The target is the purine-binding chemotaxis protein CheW from Myxococcaceae: MMNAGTQVRAEPYLHFVVGGEHYAAPSARVAEVVPEAHVEPVRDAPPHVRGVLVQEGHPVPVVDLSRLLGQALRTVKARPTVVVAQVQCCGEPLRLGLAVDGVGGPLELSSRDVVPAPSFGAAVPVDFLVGMGRHGEGLVLLMDVERVLSEPQLHTALKLVSGSGPSHRS

The starting design is a 78-residue minibinder: SEKRLVIQILRYFIRQIARYGGSEEVREEIKEALRYIAEMLREAGLEDAADFAFEIIQADFEDIEEGLQELIREVEAQ

Structure prediction before any mutation:
């Protein structure tokens, strides 16, 4: 038994803002932050799928977090900031882009800084908010990026952006 | 401070009730979170506010939003 002690170490988070509310996700789940990203719309996408971001030849589906969070509809930016998260789908590592309004600095939280977040109804799928933490003098809501889309939703989004995404003209 | 964090959490709960409604399921989830908040208040020496949080947990408030607003006032008053 090499490591039997209680772990109280703070973990790093990426702080971001959507609709004036403050969120954070573990930095270990963030592959990249793309400011003013070029996101191409995809035909027949579900309302929460903003489009596709191509990163070094790899298509990444981008979702509109404000829609998934049930926020009021508002004008979306043509070139949003995109937080590229690493998620799993059927045991395979995948990337999912999260369109956000802005990204803050790093935030360190330990388990002592976090209160479990209540679920706010089965009819509204916001179960991906898993905690409430402190950032300075303010509240930050902790996001489990693995829960932002279900596995079927993620597979559908990948299929939309990979098989029929933008193509170069010859 | 703990006071400021607690007030922001309670305001977040009130905003979510306004958006999604205060169903029995939502009320029970909020009561579960209030157990953590009552401990935070007691550890911060805000005994009257902690007692009121516990009253909300045990009472069958039909309008839990009203209880949460009163708890904010208790925390503000010390």
């Amino acid at each position: 038994m090499m490591n039997a002690g209680t772990q109280v170490r703070a973990e790093p988070y990426l702080h971001f803002v959507v609709g004036g509310e403050h969120y954070a996700a573990p930095s270990a789940r963030v592959a990249e932050v793309v400011p003013e990203a070029h996101v191409e719309p995809v035909r027949d996408a579900p309302p929460h799928v903003r489009g596709v971001l191509v990163q070094e030849g790899h298509p990444v589906p981008v979702v509109d977090l404000s829609r998934l969070l049930g926020q009021a509809l508002r004008t979306v930016k043509a070139r949003p900031t995109v937080v590229v998260a690493q998620v799993q789908c059927c045991g395979e590592p995948l990337r999912l882009g999260l369109a956000v309004d802005g990204v803050g600095g790093p935030l360190e939280l330990s388990s002592r800084d976090v209160v479990p977040a209540p679920s706010f109804g089965a009819a509204v799928p916001v179960d991906f908010l898993v905690g409430m933490g402190r950032h300075g003098e303010g509240l930050v809501l902790l996001m489990d990026v693995e829960r932002v889309l279900s596995e079927p939703q993620l597979h559908t989004a990948l299929k939309l952006v990979s098989g029929s995404g933008p193509s170069h003209r010859s | 401070s703990e006071k400021r964090l607690v007030i922001q959490i309670l305001r977040y709960f009130i905003r979510q009730i306004a958006r999604y409604g205060g169903s029995e399921e939502v009320r029970e989830e909020i009561k579960e979170a209030l157990r953590y908040i009552a401990e935070m208040l007691r550890e911060a020496g805000l005994e009257d506010a902690a007692d009121f949080a516990f009253e909300i947990i045990q009472a069958d408030f039909e309008d839990i939003e009203e209880g949460l607003q009163e708890l904010i006032r208790e925390v503000e008053a010390q």

The site combines strand residues of the target, including Val115, Met132, Arg134, Leu139 and Leu141, with loops carrying Pro118, Phe120, Val124 and Glu137. The binder meets this largely hydrophobic surface with its first two helices. Nothing here is measured; every structure and outcome is a computed prediction. Each design is made from, and compared with, the best one so far, called the baseline.

## Design 1: p.Glu29Leu

Glu29, in binder helix 2, rests against target Pro118 and Ser119. The mutation p.Glu29Leu would impair recognition of the target. True?

True, recognition is predicted to suffer, and the starting design stays the baseline. The variant cannot be placed reliably on the target, so its contacts offer no explanation.

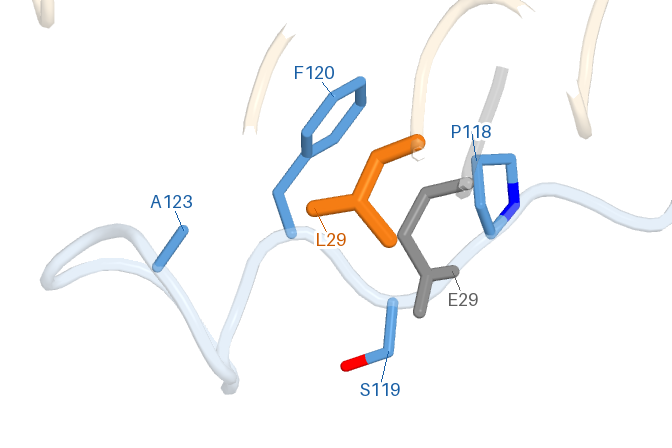
The mutation p.Glu29Leu, with the old side chain gray, the new one orange, and target Pro118, Ser119, Phe120 and Ala123 blue. In every panel, a dashed line is a polar contact in that particular model; some don't hold up in repeat predictions, and the text doesn't count them.

## Design 2: p.Ser1Ala

Ser1, at the binder's tip, only grazes target Glu137. Is p.Ser1Ala an improvement over the baseline?

No, predicted binding is on par, and Ser1 stays. Alanine makes no lasting contact, and there is probably little to lose here.

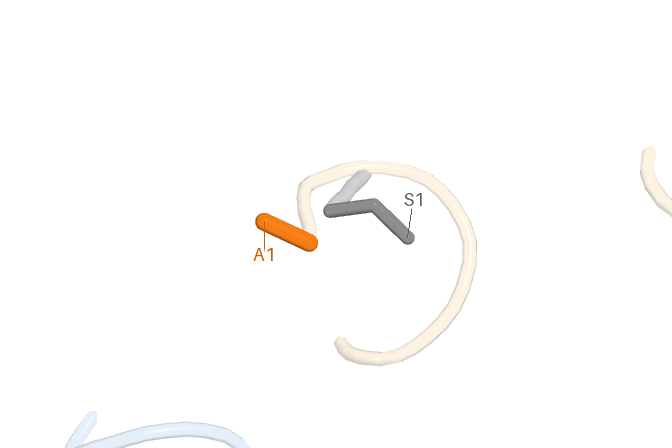
The mutation p.Ser1Ala, with no target residue near enough to draw.

## Design 3: p.Tyr12Leu

Tyr12, in binder helix 1, lies against target Phe120, Met132 and Leu141. Does p.Tyr12Leu weaken or strengthen the association?

It weakens the predicted association and is dropped. No dependable binding arrangement emerges. Leucine is hydrophobic too, but may lack the reach and flat face with which tyrosine spans this patch.

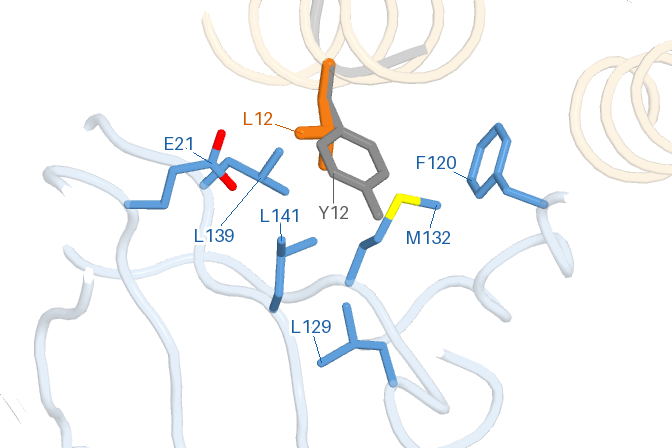
The p.Tyr12Leu variant laid onto the earlier pose, near target Phe120, Met132, Leu139 and Leu141.

## Design 4: p.Leu5Phe

Leu5, in binder helix 1, touches target Arg134 and Leu139. Does p.Leu5Phe reduce binding?

No, predicted binding increases greatly, and this design becomes the baseline. Phe5 settles against target Gly133 and Arg134. Binder Ile9 gains contact with target Val115, while binder Arg15 loses its salt bridge to target Glu21. Because glycine has no side chain, the strand may offer a flat surface that suits a ring.

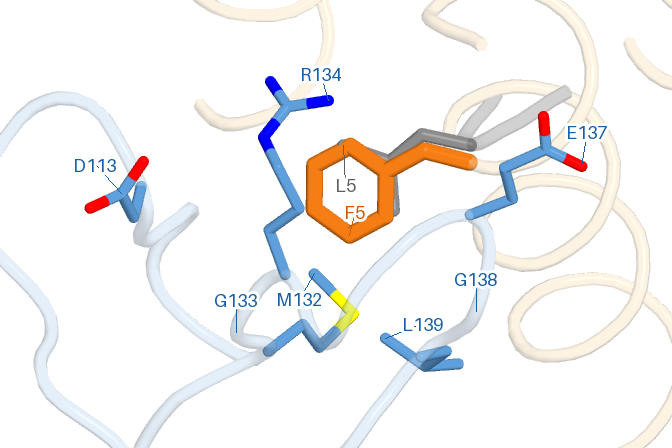
The mutation p.Leu5Phe beside target Met132, Gly133, Arg134 and Leu139.

## Design 5: p.Tyr36Arg

Tyr36, in binder helix 2, covers target Val115 and Pro116. True or false: p.Tyr36Arg makes this a weaker binder.

False; predicted binding barely shifts, and Tyr36 stays. Arginine only brushes target Ser111, Val114 and Val115, and binder Tyr12 loses contact with target Leu139. The ring at position 36 appears dispensable.

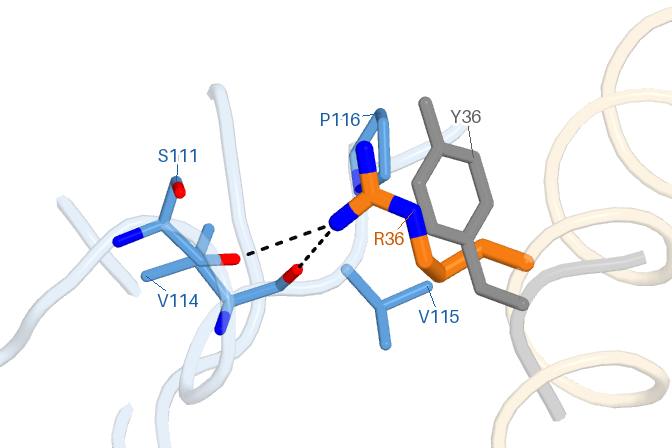
The mutation p.Tyr36Arg near target Ser111, Val114, Val115 and Pro116.

## Design 6: p.Tyr20Lys

Tyr20, in binder helix 1, nestles against target Phe120, Val124, Pro125 and Val126. Quick check on p.Tyr20Lys: gain, loss, or wash?

A predicted loss, so Tyr20 stays. Lysine keeps only Phe120. Binder Phe13 also gains that contact, while binder Ile30 leaves target Pro118. A slender, charged side chain probably covers this hydrophobic loop less well than a ring.

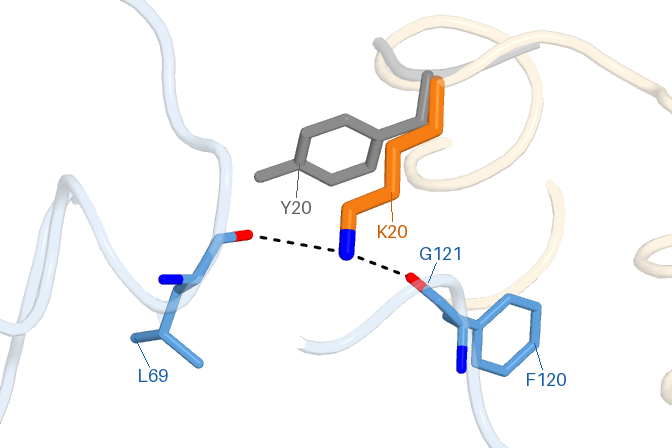
The mutation p.Tyr20Lys, with the old binder laid onto the new pose, near target Leu69, Phe120 and Gly121.

## Design 7: p.Glu29Tyr

In the current baseline, binder Glu29 touches target Pro118 and hydrogen-bonds to the backbone of target Ser119. The mutation p.Glu29Tyr would impair recognition. True?

True, modelled recognition is impaired, and the mutation is dropped. Tyrosine reaches target Ala117, Pro118 and Phe120, while binder Phe5 and Glu32 gain target Val115 and Pro118, respectively. However, binder Tyr12, Phe13 and Gln16 lose their respective contacts with target Leu139, Pro118 and Phe120. The new ring may take up room that helix 1 needs.

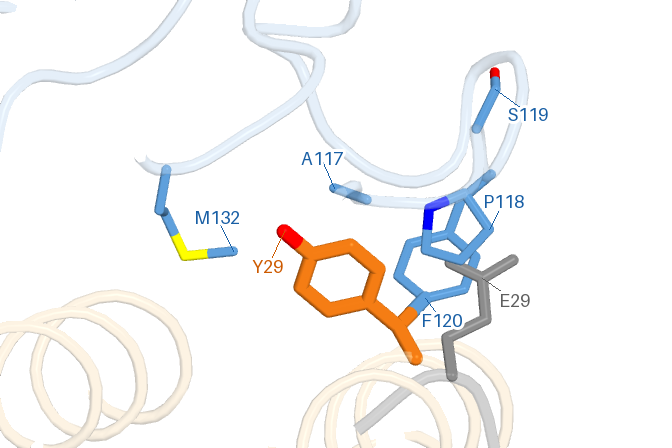
The mutation p.Glu29Tyr against target Ala117, Pro118, Ser119 and Phe120.

## Design 8: p.Glu29Gly

The mutation p.Glu29Gly removes the same binder side chain that meets target Pro118 and Ser119. Is this variant an improvement over the baseline?

Yes, a predicted improvement, and Gly29 joins Phe5 in the baseline. Glycine only skims those two residues. Binder Arg15 and Arg19 form salt bridges with target Glu21, binder Ile9 trades target Val115 for Leu139, and binder Gln8 loses target Gly138 and a hydrogen bond to the Leu139 backbone.

Glycine usually destabilizes helices, but with leucine and tyrosine both faring worse than glutamate, the likely lesson is that this target loop prefers clearance.

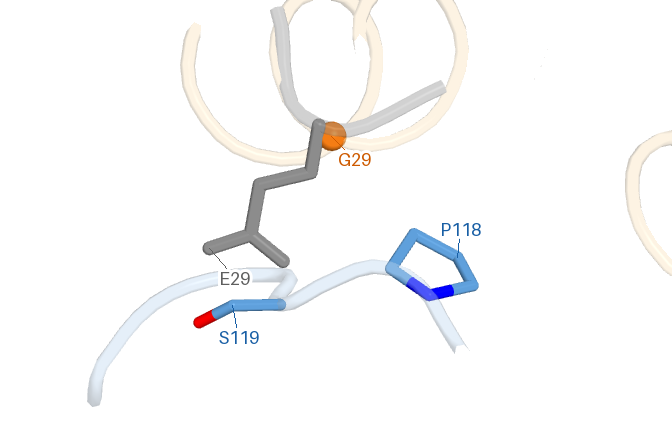
The mutation p.Glu29Gly, with the old binder laid onto the new pose, beside target Pro118 and Ser119.

## Design 9: p.Glu2Met, p.Gln8Lys, p.Ile9Ala and p.Phe13Ile

In binder helix 1, Glu2 forms a salt bridge with target Arg134, Gln8 touches target Leu139, Ile9 meets target Met132 and Leu139, and Phe13 meets target Pro118 and Met132. Together, do p.Glu2Met, p.Gln8Lys, p.Ile9Ala and p.Phe13Ile weaken or strengthen the association?

They greatly strengthen the predicted association, and all four enter the baseline. Met2 lies along target Arg134, Lys8 and Ile13 keep their predecessors' partners, and Ala9 hardly reaches its own. Binder Phe5 gains target Val115 and Met132, and binder Ile17 gains target Phe120. The salt bridges to target Glu21 disappear, as does binder Tyr12's contact with target Leu139.

Smaller side chains at positions 9 and 13 may let the helix sit closer, but no single mutation can be credited.

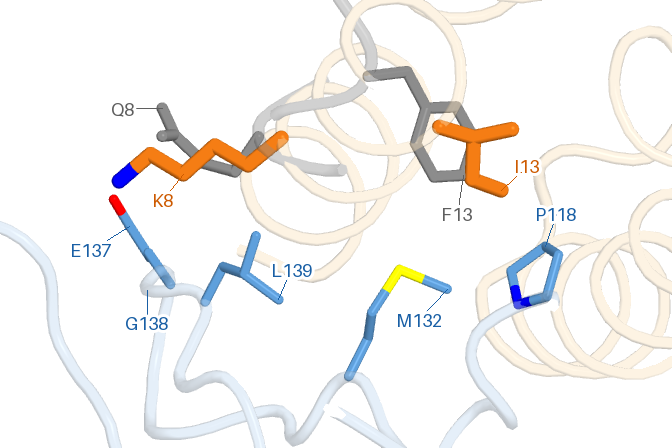
The mutations p.Phe13Ile and p.Gln8Lys with target Pro118, Met132, Glu137 and Leu139.

## Design 10: p.Ser1His, p.Phe5Leu, p.Ile30Met and p.Tyr36Lys

Binder Ser1 and Phe5 hydrogen-bond through their backbones to target Glu137, and Phe5 also contacts target Val115, Met132, Gly133, Arg134 and Leu139. In binder helix 2, Ile30 touches target Pro118, and Tyr36 covers target Val115 and Pro116. Does combining p.Ser1His, p.Phe5Leu, p.Ile30Met and p.Tyr36Lys reduce binding?

Yes, predicted binding falls sharply, and none is kept. The binder finds no convincing position on the target. Losing the well-embedded Phe5 ring is a plausible cause, though this design alone cannot separate the mutations.

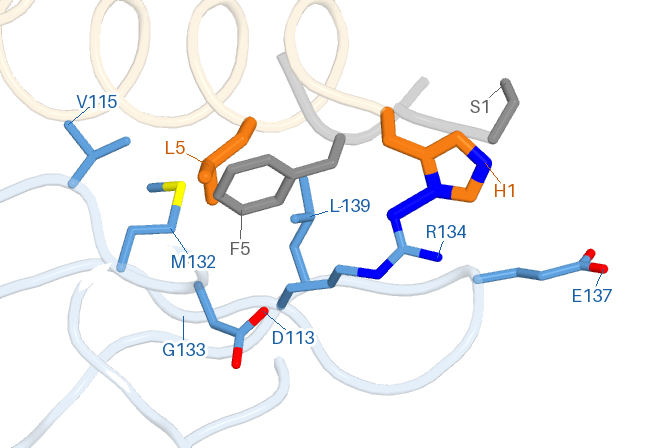
The mutations p.Phe5Leu and p.Ser1His near target Val115, Met132, Arg134 and Glu137.

## Design 11: p.Phe5Leu

Binder Phe5 sits among target Val115, Met132, Gly133, Arg134 and Leu139. True or false: p.Phe5Leu alone makes this a weaker binder.

True, it is predicted to be far weaker, so Phe5 stays. Leucine touches target Asp113, Val115 and Arg134 but gives up the rest of the patch and the backbone bond to target Glu137. Binder Ser1, Met2 and Ile17 also lose their contacts. The ring probably seats the whole helix, and its loss could be enough to explain design 10.

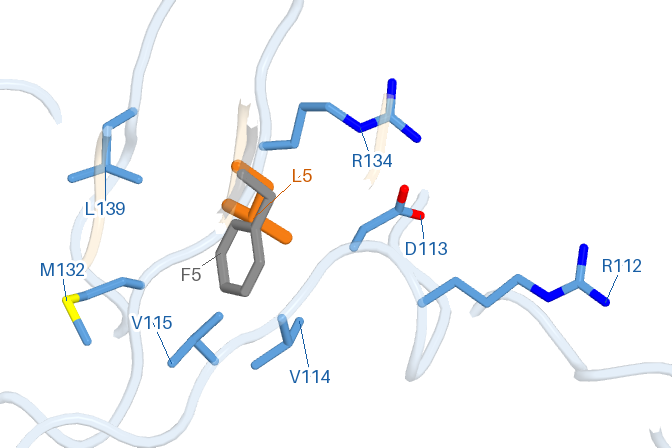
The mutation p.Phe5Leu, with the old binder laid onto the new pose, near target Asp113, Val115, Met132 and Arg134.

## Design 12: p.Ile37Phe

Ile37, in binder helix 2, leans on target Val115. Is p.Ile37Phe a gain, a loss, or a wash?

A predicted wash, and Ile37 stays. The ring keeps Val115 and adds target Met132. Binder Tyr12 gains target Leu139 as binder Lys8 loses it, and binder Met40 leaves target Asp113. These changes may simply cancel.

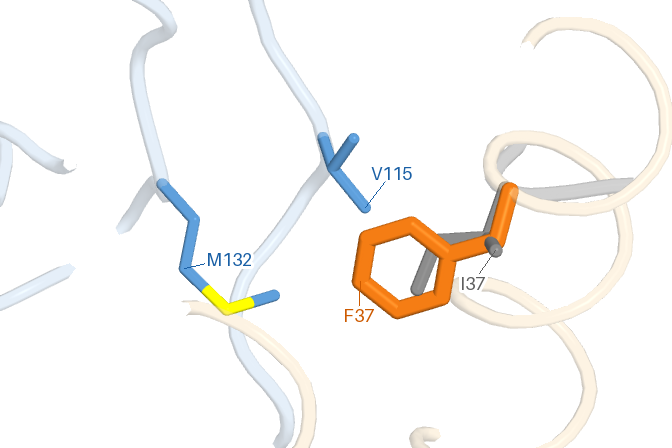
The mutation p.Ile37Phe beside target Val115 and Met132.

## Design 13: p.Tyr36Arg revisited

Binder Tyr36 still covers target Val115 and Pro116. On this baseline, p.Tyr36Arg would impair recognition. True?

Not true; predicted recognition stays steady, and the baseline is unchanged. Arginine keeps both contacts, touches target Arg112 and hydrogen-bonds to its backbone, while binder Phe5 loses its backbone bond to target Glu137. Arginine's long stem probably stands in for the ring.

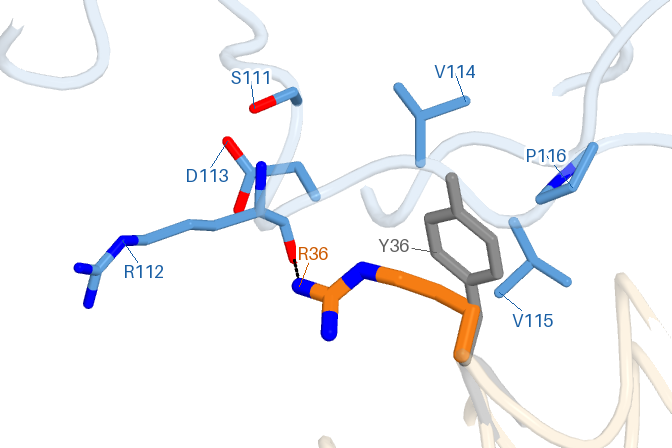
The mutation p.Tyr36Arg alongside target Arg112, Val115 and Pro116.

## Design 14: p.Arg19Leu

Arg19, in binder helix 1, just brushes target Gly70. Does p.Arg19Leu improve on the baseline?

No, computed binding is on par, and Arg19 stays. Leucine finds no consistent partner, and the backbone bond between binder Phe5 and target Glu137 is lost. Position 19 seems peripheral in this baseline.

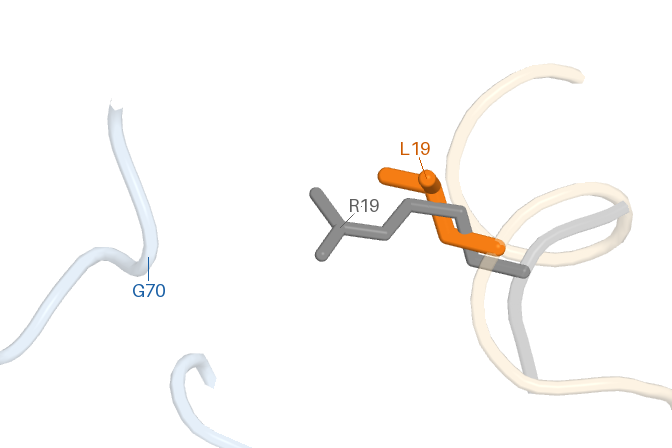
The mutation p.Arg19Leu near target Gly70.

## Design 15: p.Gln16Leu

Gln16, in binder helix 1, rests on target Phe120. Does p.Gln16Leu weaken or strengthen the association?

It is predicted to do neither, and Gln16 stays. Leucine meets the same ring, suggesting that similar bulk matters more here than polarity. Binder Tyr20 loses target Val126, and binder Phe5 loses its backbone bond to target Glu137, without evident net cost.

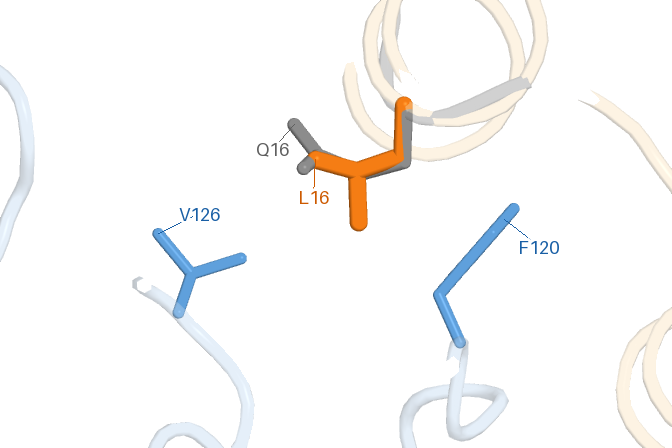
The mutation p.Gln16Leu with target Phe120 and Val126.

## Design 16: p.Ser1Glu

The backbone of binder Ser1 hydrogen-bonds to target Glu137. Does p.Ser1Glu reduce binding?

No, predicted binding holds, and the baseline keeps Ser1. Glutamate retains the bond and also lies against Glu137, despite their like charges. A bond made by the backbone probably depends little on the side chain.

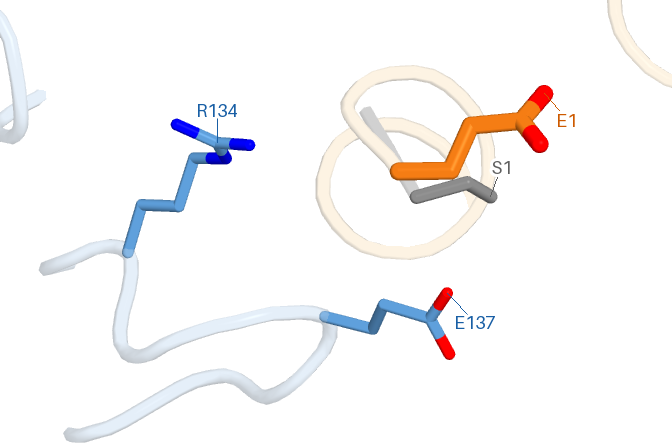
The mutation p.Ser1Glu beside target Arg134 and Glu137.

## Design 17: p.Met2Tyr

Met2, at the start of binder helix 1, lies along target Arg134. True or false: p.Met2Tyr makes this a weaker binder.

False; modelled binding hardly moves, and Met2 stays. Tyrosine also covers Arg134, so either side chain appears adequate. Binder Phe5 loses its backbone bond to target Glu137, and binder Met40 leaves target Asp113.

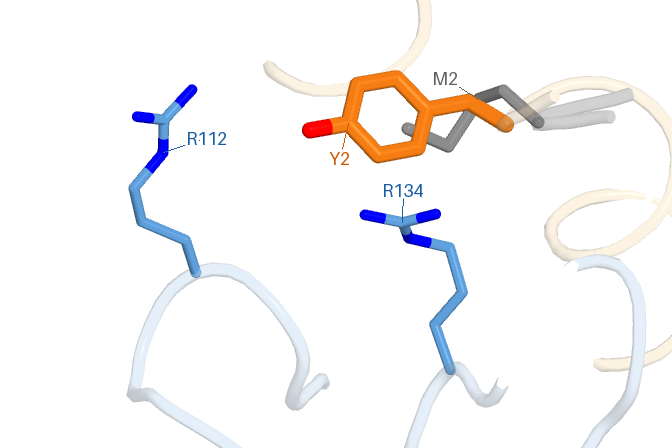
The mutation p.Met2Tyr near target Arg112 and Arg134.

## Design 18: p.Lys8Ser, p.Ile30Ala, p.Tyr36Lys and p.Ile37Thr

Binder Lys8 touches target Leu139. In binder helix 2, Ile30 meets target Pro118, Tyr36 covers target Val115 and Pro116, and Ile37 shares Val115. Taken together, are p.Lys8Ser, p.Ile30Ala, p.Tyr36Lys and p.Ile37Thr a gain, a loss, or a wash?

A large predicted loss, and none is kept. Ser8 and Thr37 retain their partners, as does Lys36, which adds target Val114 and a hydrogen bond to the backbone of target Ser111. Ala30 scarcely reaches Pro118. Binder Glu25 gains a hydrogen bond to target Ser119, but binder Ile17 leaves target Phe120 and binder Phe5 loses its backbone bond to target Glu137. Thinner hydrophobic packing may outweigh the new polar contacts, although no one mutation can be blamed.

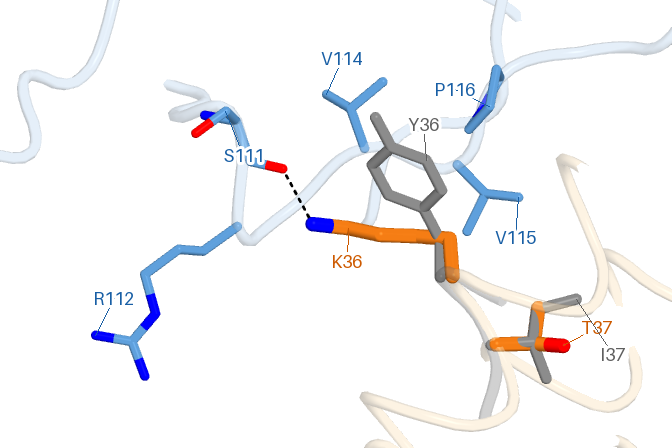
The mutations p.Tyr36Lys and p.Ile37Thr near target Ser111, Val114, Val115 and Pro116.

## What this target wants

The best design overall is design 9: SMKRFVIKALRYIIRQIARYGGSEEVREGIKEALRYIAEMLREAGLEDAADFAFEIIQADFEDIEEGLQELIREVEAQ

It carries p.Glu2Met, p.Leu5Phe, p.Gln8Lys, p.Ile9Ala, p.Phe13Ile and p.Glu29Gly. Its interface is modelled with confidence, and it is predicted to bind far better than the starting design.

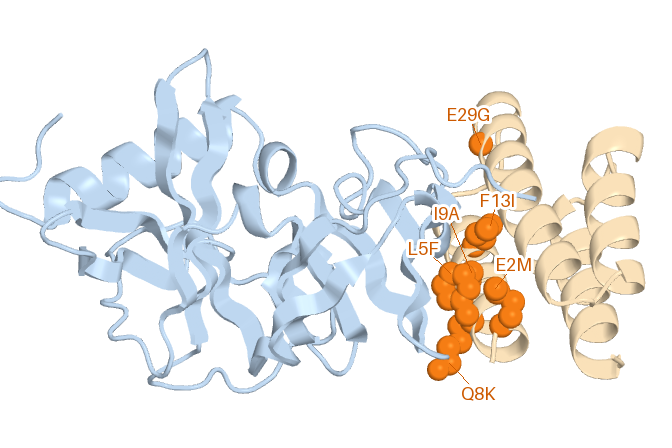
The final complex, with the target pale blue, the binder pale orange, and side chains that differ from the start as orange spheres.

Above all, the predictions favor aromatic rings along binder helix 1: Phe5 over the target strand around Gly133, Tyr12 against target Met132 and Leu141, and Tyr20 on the target loop from Phe120 to Val126. In binder helix 2, they favor glycine at position 29, apparently leaving room for target Pro118 and Ser119. Binder Met2, Lys8, Ala9 and Ile13 are favored as a group, while positions 1, 2, 16, 19, 36 and 37 tolerate the single mutations tried without benefiting from them.

The predictions argue against leucine at binder position 5 or 12, lysine at 20, and bulky hydrophobic residues at 29. They also suggest keeping hydrophobic bulk at 30 and 37, though the evidence there comes from a combined change.